# Tuning a minibinder against an anthrax toxin regulator

The target is the PRD domain of the anthrax toxin expression trans-acting positive regulator from Bacillus anthracis.

Target sequence: PFPYINKQNITDLINKMEKILNVQMYTYSKHKLCVLFAITISRLLSGNTIDNVSGLILVNKNDDHYKTVASITSELQNSFGVTLHETEISFLALALLLSLGNSITT

Starting binder: MSKKEKKALKKLKKKMAKIFNKMMDYIEEGDEKKAKKLLKKVDKMPVPEPVKPLFNLFLNLLYTLAEYAFNH

A model of the two together, with the target as the first chain:
């Protein structure tokens, strides 16, 4: 389902986020995050966006993980020809948080 | 947020990380039955009120992933 998605571009974006947060993900966790990014890109290219139910999905723009994903959003959008709305950024930010494990986010 | 609430948040984050990893494994394996069973278990998981907003975001993420992976 992702034959034209450049896995190296996704890996590069994840590496940038690691540097911003000054963390290093375990290989397993980094792989899962890479797959999640690929799924998100595939969804957006297929027009399968999340219908935003106004006020029901909490967006916390002050969260460090949200800020981190937001900081690479333009590069992601340009690399793959997609548009990310705040709800999608929030999903990726949560995935980033969970991929780092709780010991890093204390 | 109180010390009790911070401890509940940390515990929830650890649980969510494990559940997320399992869901991603099931999606990569194509195991729809295990993915649906996991969703039902998580949907019934008791969560303290102070951390429910984070948990609801997590539930939406899991349902979005499973629905795309197995219905598209």
């Amino acid at each position: 389902p992702f034959p034209y998605i450049n896995k190296q571009n996704i890996t590069d974006l994840i590496n940038k986020m690691e540097k911003i947060l000054n963390v290093q993900m375990y290989t397993y966790s980094k792989h899962k995050l890479c797959v999640l990014f690929a799924i998100t890109i595939s969804r957006l290219l297929s027009g399968n966006t999340i219908d935003n139910v106004s006020g029901l999905i909490l967006v916390n723009k002050n969260d460090d993980h949200y800020k981190t994903v937001a900081s690479i959003t333009s590069e992601l959008q340009n690399s793959f020809g997609v548009t990310l709305h705040e709800t999608e950024i929030s999903f990726l930010a949560l995935a980033l948080l969970l991929s780092l494990g709780n010991s890093i986010t204390t | 947020m109180s010390k009790k609430e911070k401890k509940a948040l940390k515990k929830l984050k650890k649980k969510m990380a494990k559940i997320f990893n399992k869901m991603m494994d099931y999606i990569e394996e194509g195991d729809e039955k295990k993915a649906k069973k996991l969703l039902k278990k998580v949907d019934k998981m008791p969560v303290p009120e102070p951390v429910k907003p984070l948990f609801n975001l997590f539930l939406n993420l899991l349902y979005t992933l499973a629905e795309y992976a197995f219905n598209h």

Every structure and outcome here is a computer prediction, with nothing measured at the bench.

## Along binder helices 1 and 3

What do Lys13→Leu and Lys14→Asn do in helix 1? The mutant ranks level with the starting design, which remains our reference. Leu13 only grazes target Leu97, where the lysine rested, while Asn14 gains a hydrogen bond to target Ser103. The changes may offset each other.

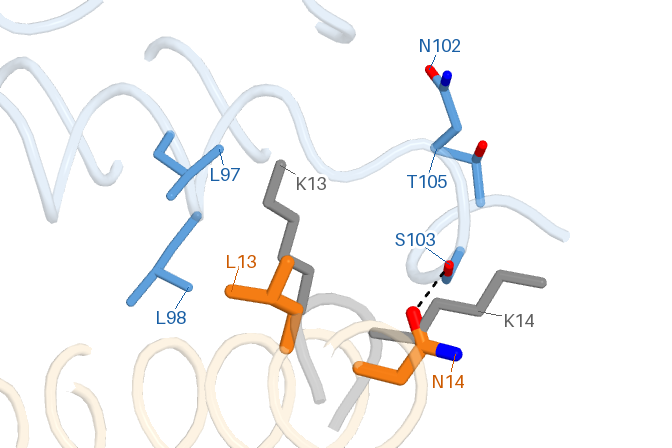
Lys13→Leu and Lys14→Asn near target Leu97 and Ser103, with old side chains gray, new ones orange and target residues blue. The close-ups each come from a single predicted structure, whose polar contacts are dashed; the discussion ignores those that don't recur across predictions.

How about Lys10→Arg with Tyr68→Phe? The ranking holds steady. Without its hydroxyl, the ring at 68 loses a hydrogen bond to target Ser42 but still lies against Ser42 and Arg43. Arg10 reaches target Thr106.

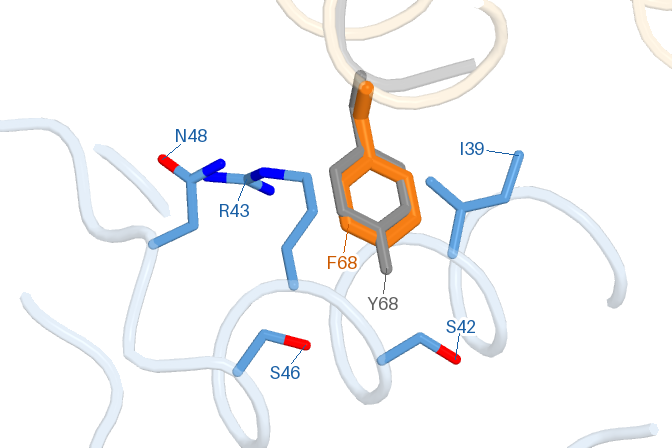
Tyr68→Phe beside target Ile39, Ser42 and Arg43.

What happens with Lys14→Thr and Thr64→Trp? This mutant ranks lower. Position 14 has no lasting contact either way. Trp64 keeps threonine's contacts with target Ile50 and Phe91 but loses Arg43, and binder Tyr68 loses its bond to target Ser42. The bulky indole may unsettle this patch.

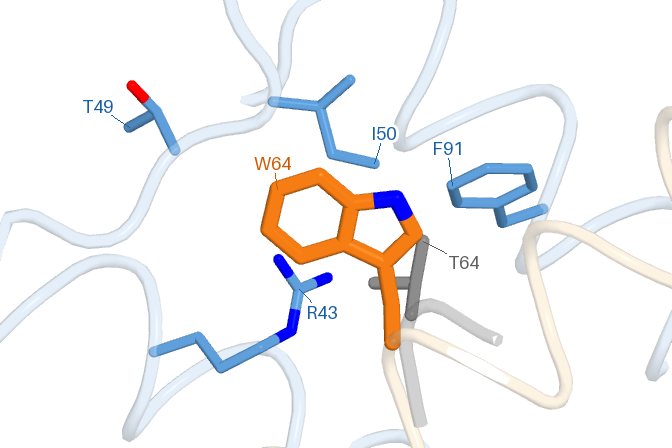
Thr64→Trp among target Arg43, Ile50 and Phe91.

How do Lys10→Arg, Lys13→Leu, Met16→Ala and Asn21→Asp fare together? They are predicted to weaken binding. Asp21 forms a salt bridge with target Lys32, but binder Glu28 loses its own. Ala16 scarcely reaches target Leu98, which methionine covered. That lost packing is a plausible cause, though it is not tested alone.

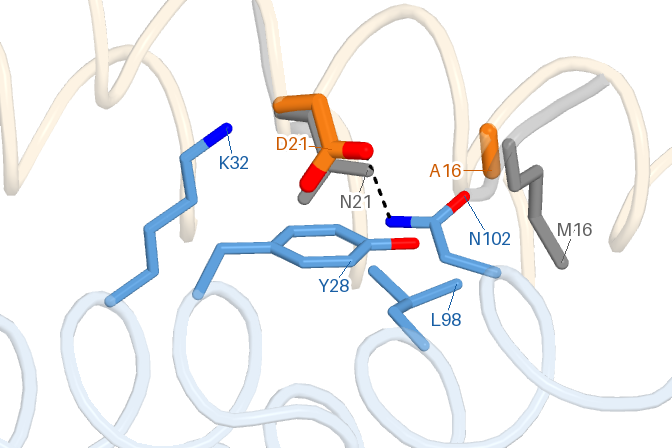
Asn21→Asp and Met16→Ala with target Lys32, Leu98 and Asn102.

## Helix 3 and the surface around target Phe91

What comes of Leu57→Phe and Asn60→Gln? The modelled interface improves, and this mutant becomes the reference. Phe57 retains leucine's contacts with target Phe91 and Leu94 and adds Leu56, Leu58 and Ser90. Gln60 stays on target Phe91 and extends to Val53. Larger side chains seem to cover this mostly hydrophobic surface more fully, though either could be responsible.

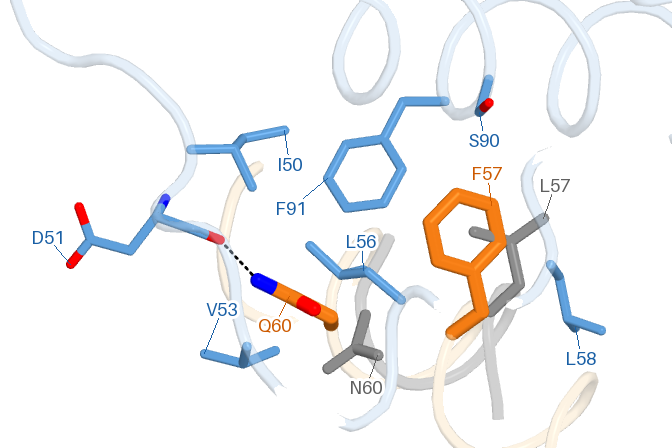
Leu57→Phe and Asn60→Gln facing target Val53, Leu58 and Phe91.

Do Phe57→Met and Leu61→Val change the picture? Hardly: the mutant scores alongside the reference, which stays in place. Met57 gives up target Leu56 and Phe91 but picks up Ile57, while the shorter Val61 keeps target Phe91 and loses Leu94. The patch appears to accept several hydrophobic shapes.

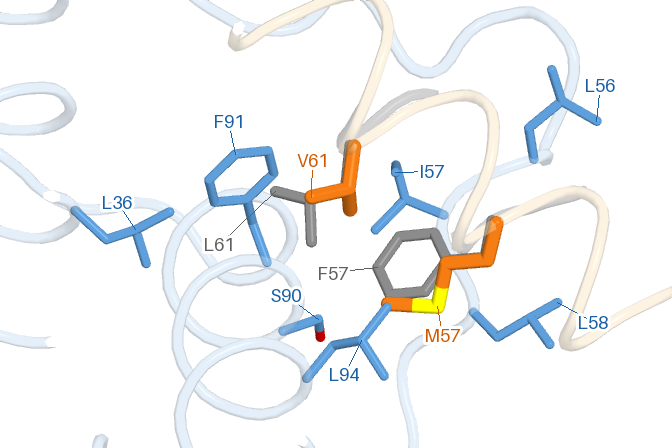
Phe57→Met and Leu61→Val near target Ile57, Phe91 and Leu94.

And Leu59→Lys with Tyr68→Phe? Predicted binding is essentially unchanged. Neither residue at 59 steadily engages the target. Phe68 gives up hydrogen bonding to target Ser42 and contact with Phe2, yet remains against Ser42 and Arg43, which may be enough.

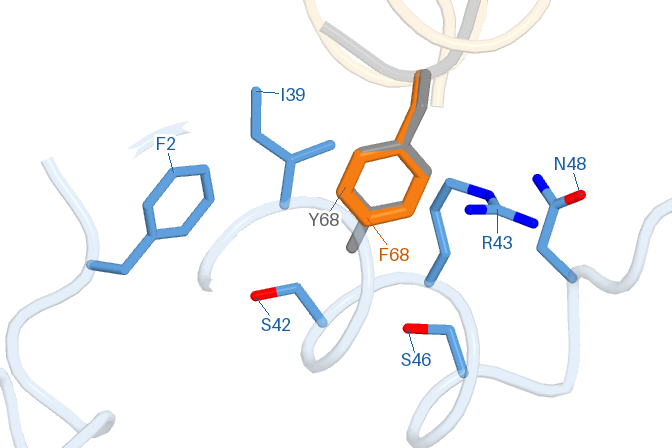
Tyr68→Phe with target Phe2, Ser42 and Arg43.

## Around target Leu98, Phe91 and Arg43

What is the effect of Phe20→Tyr and Phe55→Lys? The pair ranks higher, and both mutations are carried forward. The contacts do not explain why. Tyr20 meets target Leu36, Ala95 and Leu98 just as phenylalanine did, and position 55 has no regular partner. Elsewhere, binder Tyr68 gains target Ile39, while binder Glu28 loses its salt bridge to target Lys32.

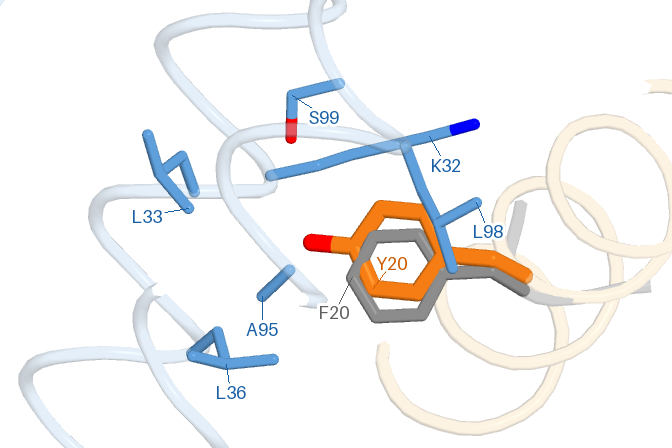
Phe20→Tyr among target Leu36, Ala95 and Leu98.

Where do Lys13→Leu, Met16→Leu, Asn21→Glu and Gln60→Met leave the design? About even with the reference, so they are not kept. The leucines preserve contact with target Leu97 and Leu98, Glu21 hydrogen-bonds to target Asn102, and Met60 spreads from target Phe91 onto Val53 and Leu56. Added contacts need not raise the ranking.

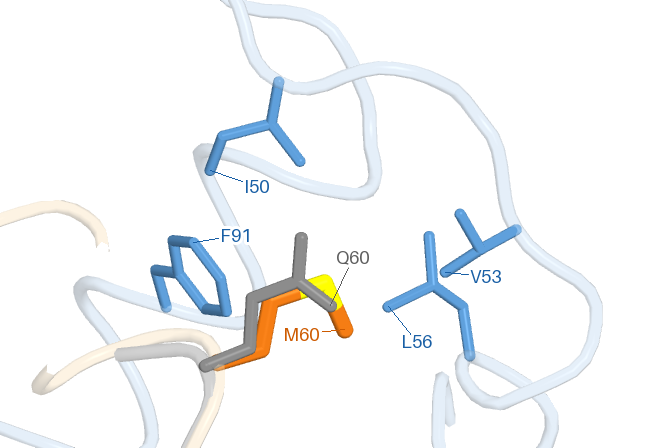
Gln60→Met beside target Val53, Leu56 and Phe91.

How does Lys13→Leu with Thr64→Ile compare? It scores much the same. Leu13 loosens contact with target Leu97, while Ile64 keeps target Arg43 and Phe91 and adds Ile50. Isoleucine is branched like threonine, which may let it fit more easily than tryptophan.

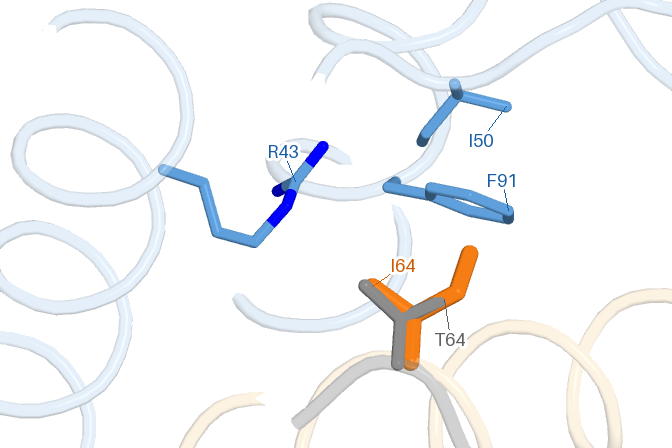
Thr64→Ile with target Arg43, Ile50 and Phe91.

What if Lys13→Leu accompanies Tyr68→Phe instead? The ranking barely moves. Position 13 swaps target Leu97 for Ile104. Phe68 cannot hydrogen-bond to target Ser42 or Ser46 as tyrosine does, but its ring stays on Ser42 and Arg43.

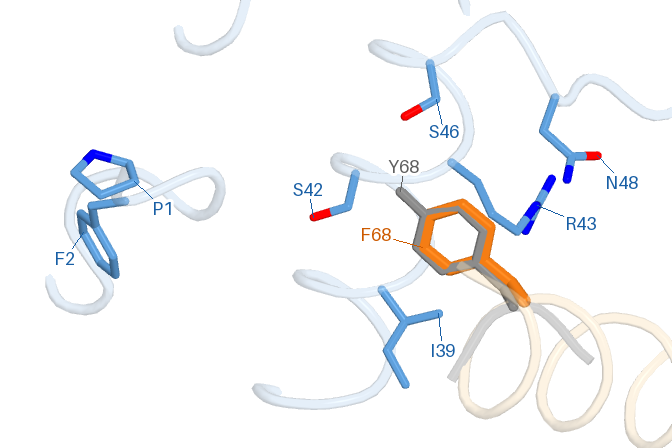
Tyr68→Phe near target Ser42, Arg43, Ser46 and Asn48.

Does pairing Leu9→Arg with Tyr68→Phe matter? The result is another near tie. Position 9 makes no persistent contact before or after. Phe68 again sheds the hydrogen bonds, while keeping target Ile39, Ser42 and Arg43 and adding Phe2.

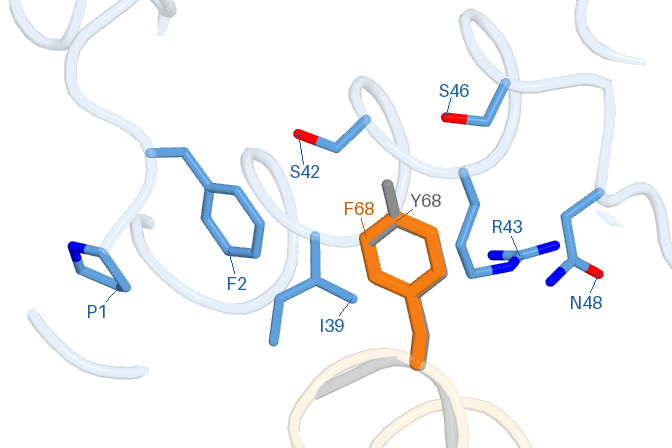
Tyr68→Phe alongside target Phe2, Ile39 and Arg43.

What about Met16→Gln with Tyr68→Phe? The modelled interface deteriorates, and the binder shifts on the target. Gln16 leaves target Leu98 for Ser103 and Ile104, bonding to the latter's backbone, while Phe68 moves off target Ser42 toward Ile50, Val53 and Phe91. Since Phe68 is tolerated in other mutants, suspicion falls on the polar amide at 16, or on the combination.

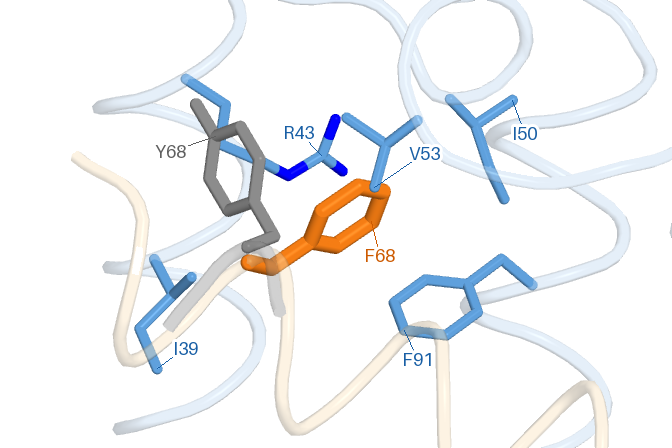
Tyr68→Phe near target Arg43, Ile50 and Phe91, with the old binder superimposed on the new pose.

## Across the two-helix binding face

How does the binder respond to Lys13→Leu, Met16→Leu, Asn21→Asp and Glu49→Lys? Predicted binding stays about where it was. Leu13 moves from target Leu97 to Ile104, Leu16 holds target Leu98, and Asp21 turns a glancing contact with target Lys32 into a salt bridge. Position 49 has no steady partner. The reference stands.

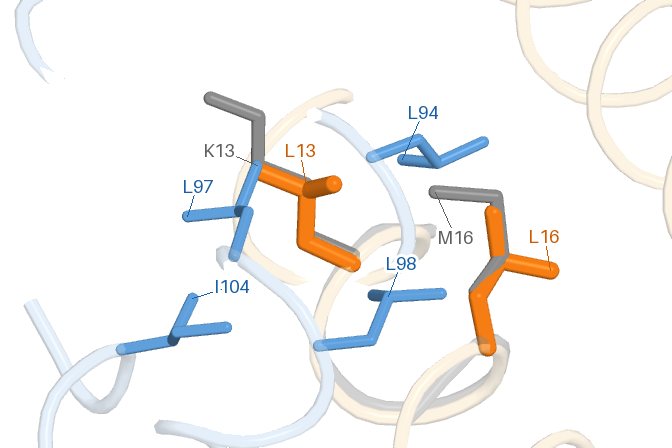
Lys13→Leu and Met16→Leu by target Leu97, Leu98 and Ile104.

What follows from Leu9→Arg, Lys10→Arg, Met16→Leu and Leu65→Thr? This mutant scores above the reference and replaces it. Neither arginine settles on the target, Leu16 keeps target Leu98, and Thr65 touches target Leu36 and Ile39 as leucine did. Binder Glu28 gains target Val35, while binder Tyr68 loses target Ile39 and its bond to Ser46. These contacts offer no clear explanation, and no single mutation can take the credit.

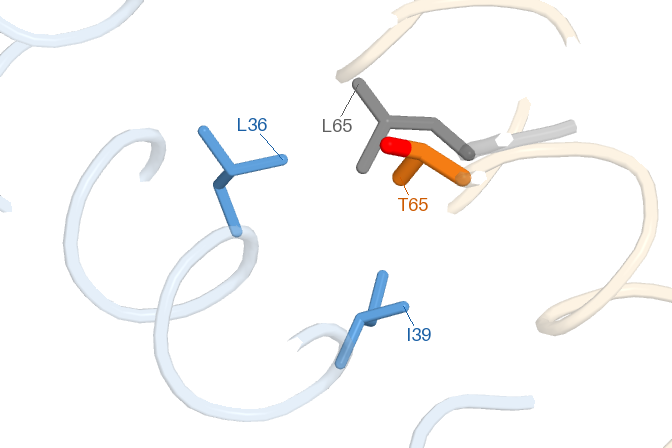
Leu65→Thr against target Leu36 and Ile39.

What do Phe57→Glu and Tyr68→Asp bring? The mutant ranks far lower. Glu57 hydrogen-bonds to target Ser90 and the Leu58 backbone but loses target Ile57 and Leu94. Asp68 trades bonding with target Ser42 for a salt bridge to Arg43, and helix 1 loses contacts with target Leu97 and Leu98. The new polar bonds probably cannot repay the cost of removing both rings and placing charges against hydrophobic surface.

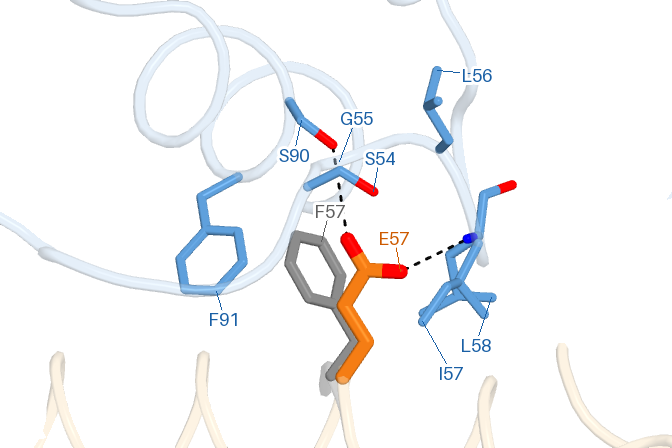
Phe57→Glu near target Leu58, Ser90 and Phe91.

## The whole interface

The best design carries Leu9→Arg, Lys10→Arg, Met16→Leu, Phe20→Tyr, Phe55→Lys, Leu57→Phe, Asn60→Gln and Leu65→Thr. It ranks far higher than the start, and its interface is predicted with confidence.

Final binder: MSKKEKKARRKLKKKLAKIYNKMMDYIEEGDEKKAKKLLKKVDKMPVPEPVKPLKNFFLQLLYTTAEYAFNH

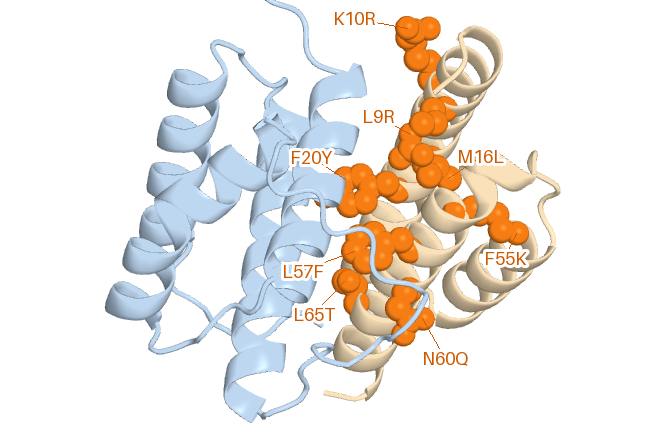
The final complex, with the target pale blue, the binder pale orange and side chains that differ from the start as orange spheres.

The predictions favor a hydrophobic center with polar edges. On binder helix 1, that means leucine or methionine at 16 and an aromatic ring at 20, both against target Leu98, with Met24 on target Val35 and Leu36. At the edge, binder Asp25 pairs with target Lys32 and binder Glu28 hydrogen-bonds to target His31, although positions 24, 25 and 28 are never varied.

On helix 3, they favor a large hydrophobic residue at 57, phenylalanine or methionine, spanning target Leu58 and Leu94. Binder Phe58, Gln60 and Leu61 extend the coverage around target Phe91 and Leu94. Threonine or isoleucine suits 64, threonine is accommodated at 65, and at 68 a ring against target Ser42 and Arg43 seems to matter more than its hydroxyl.

The choices to avoid, each seen only alongside other mutations, are alanine or glutamine at 16, tryptophan at 64 and, above all, acidic residues replacing the rings at 57 and 68.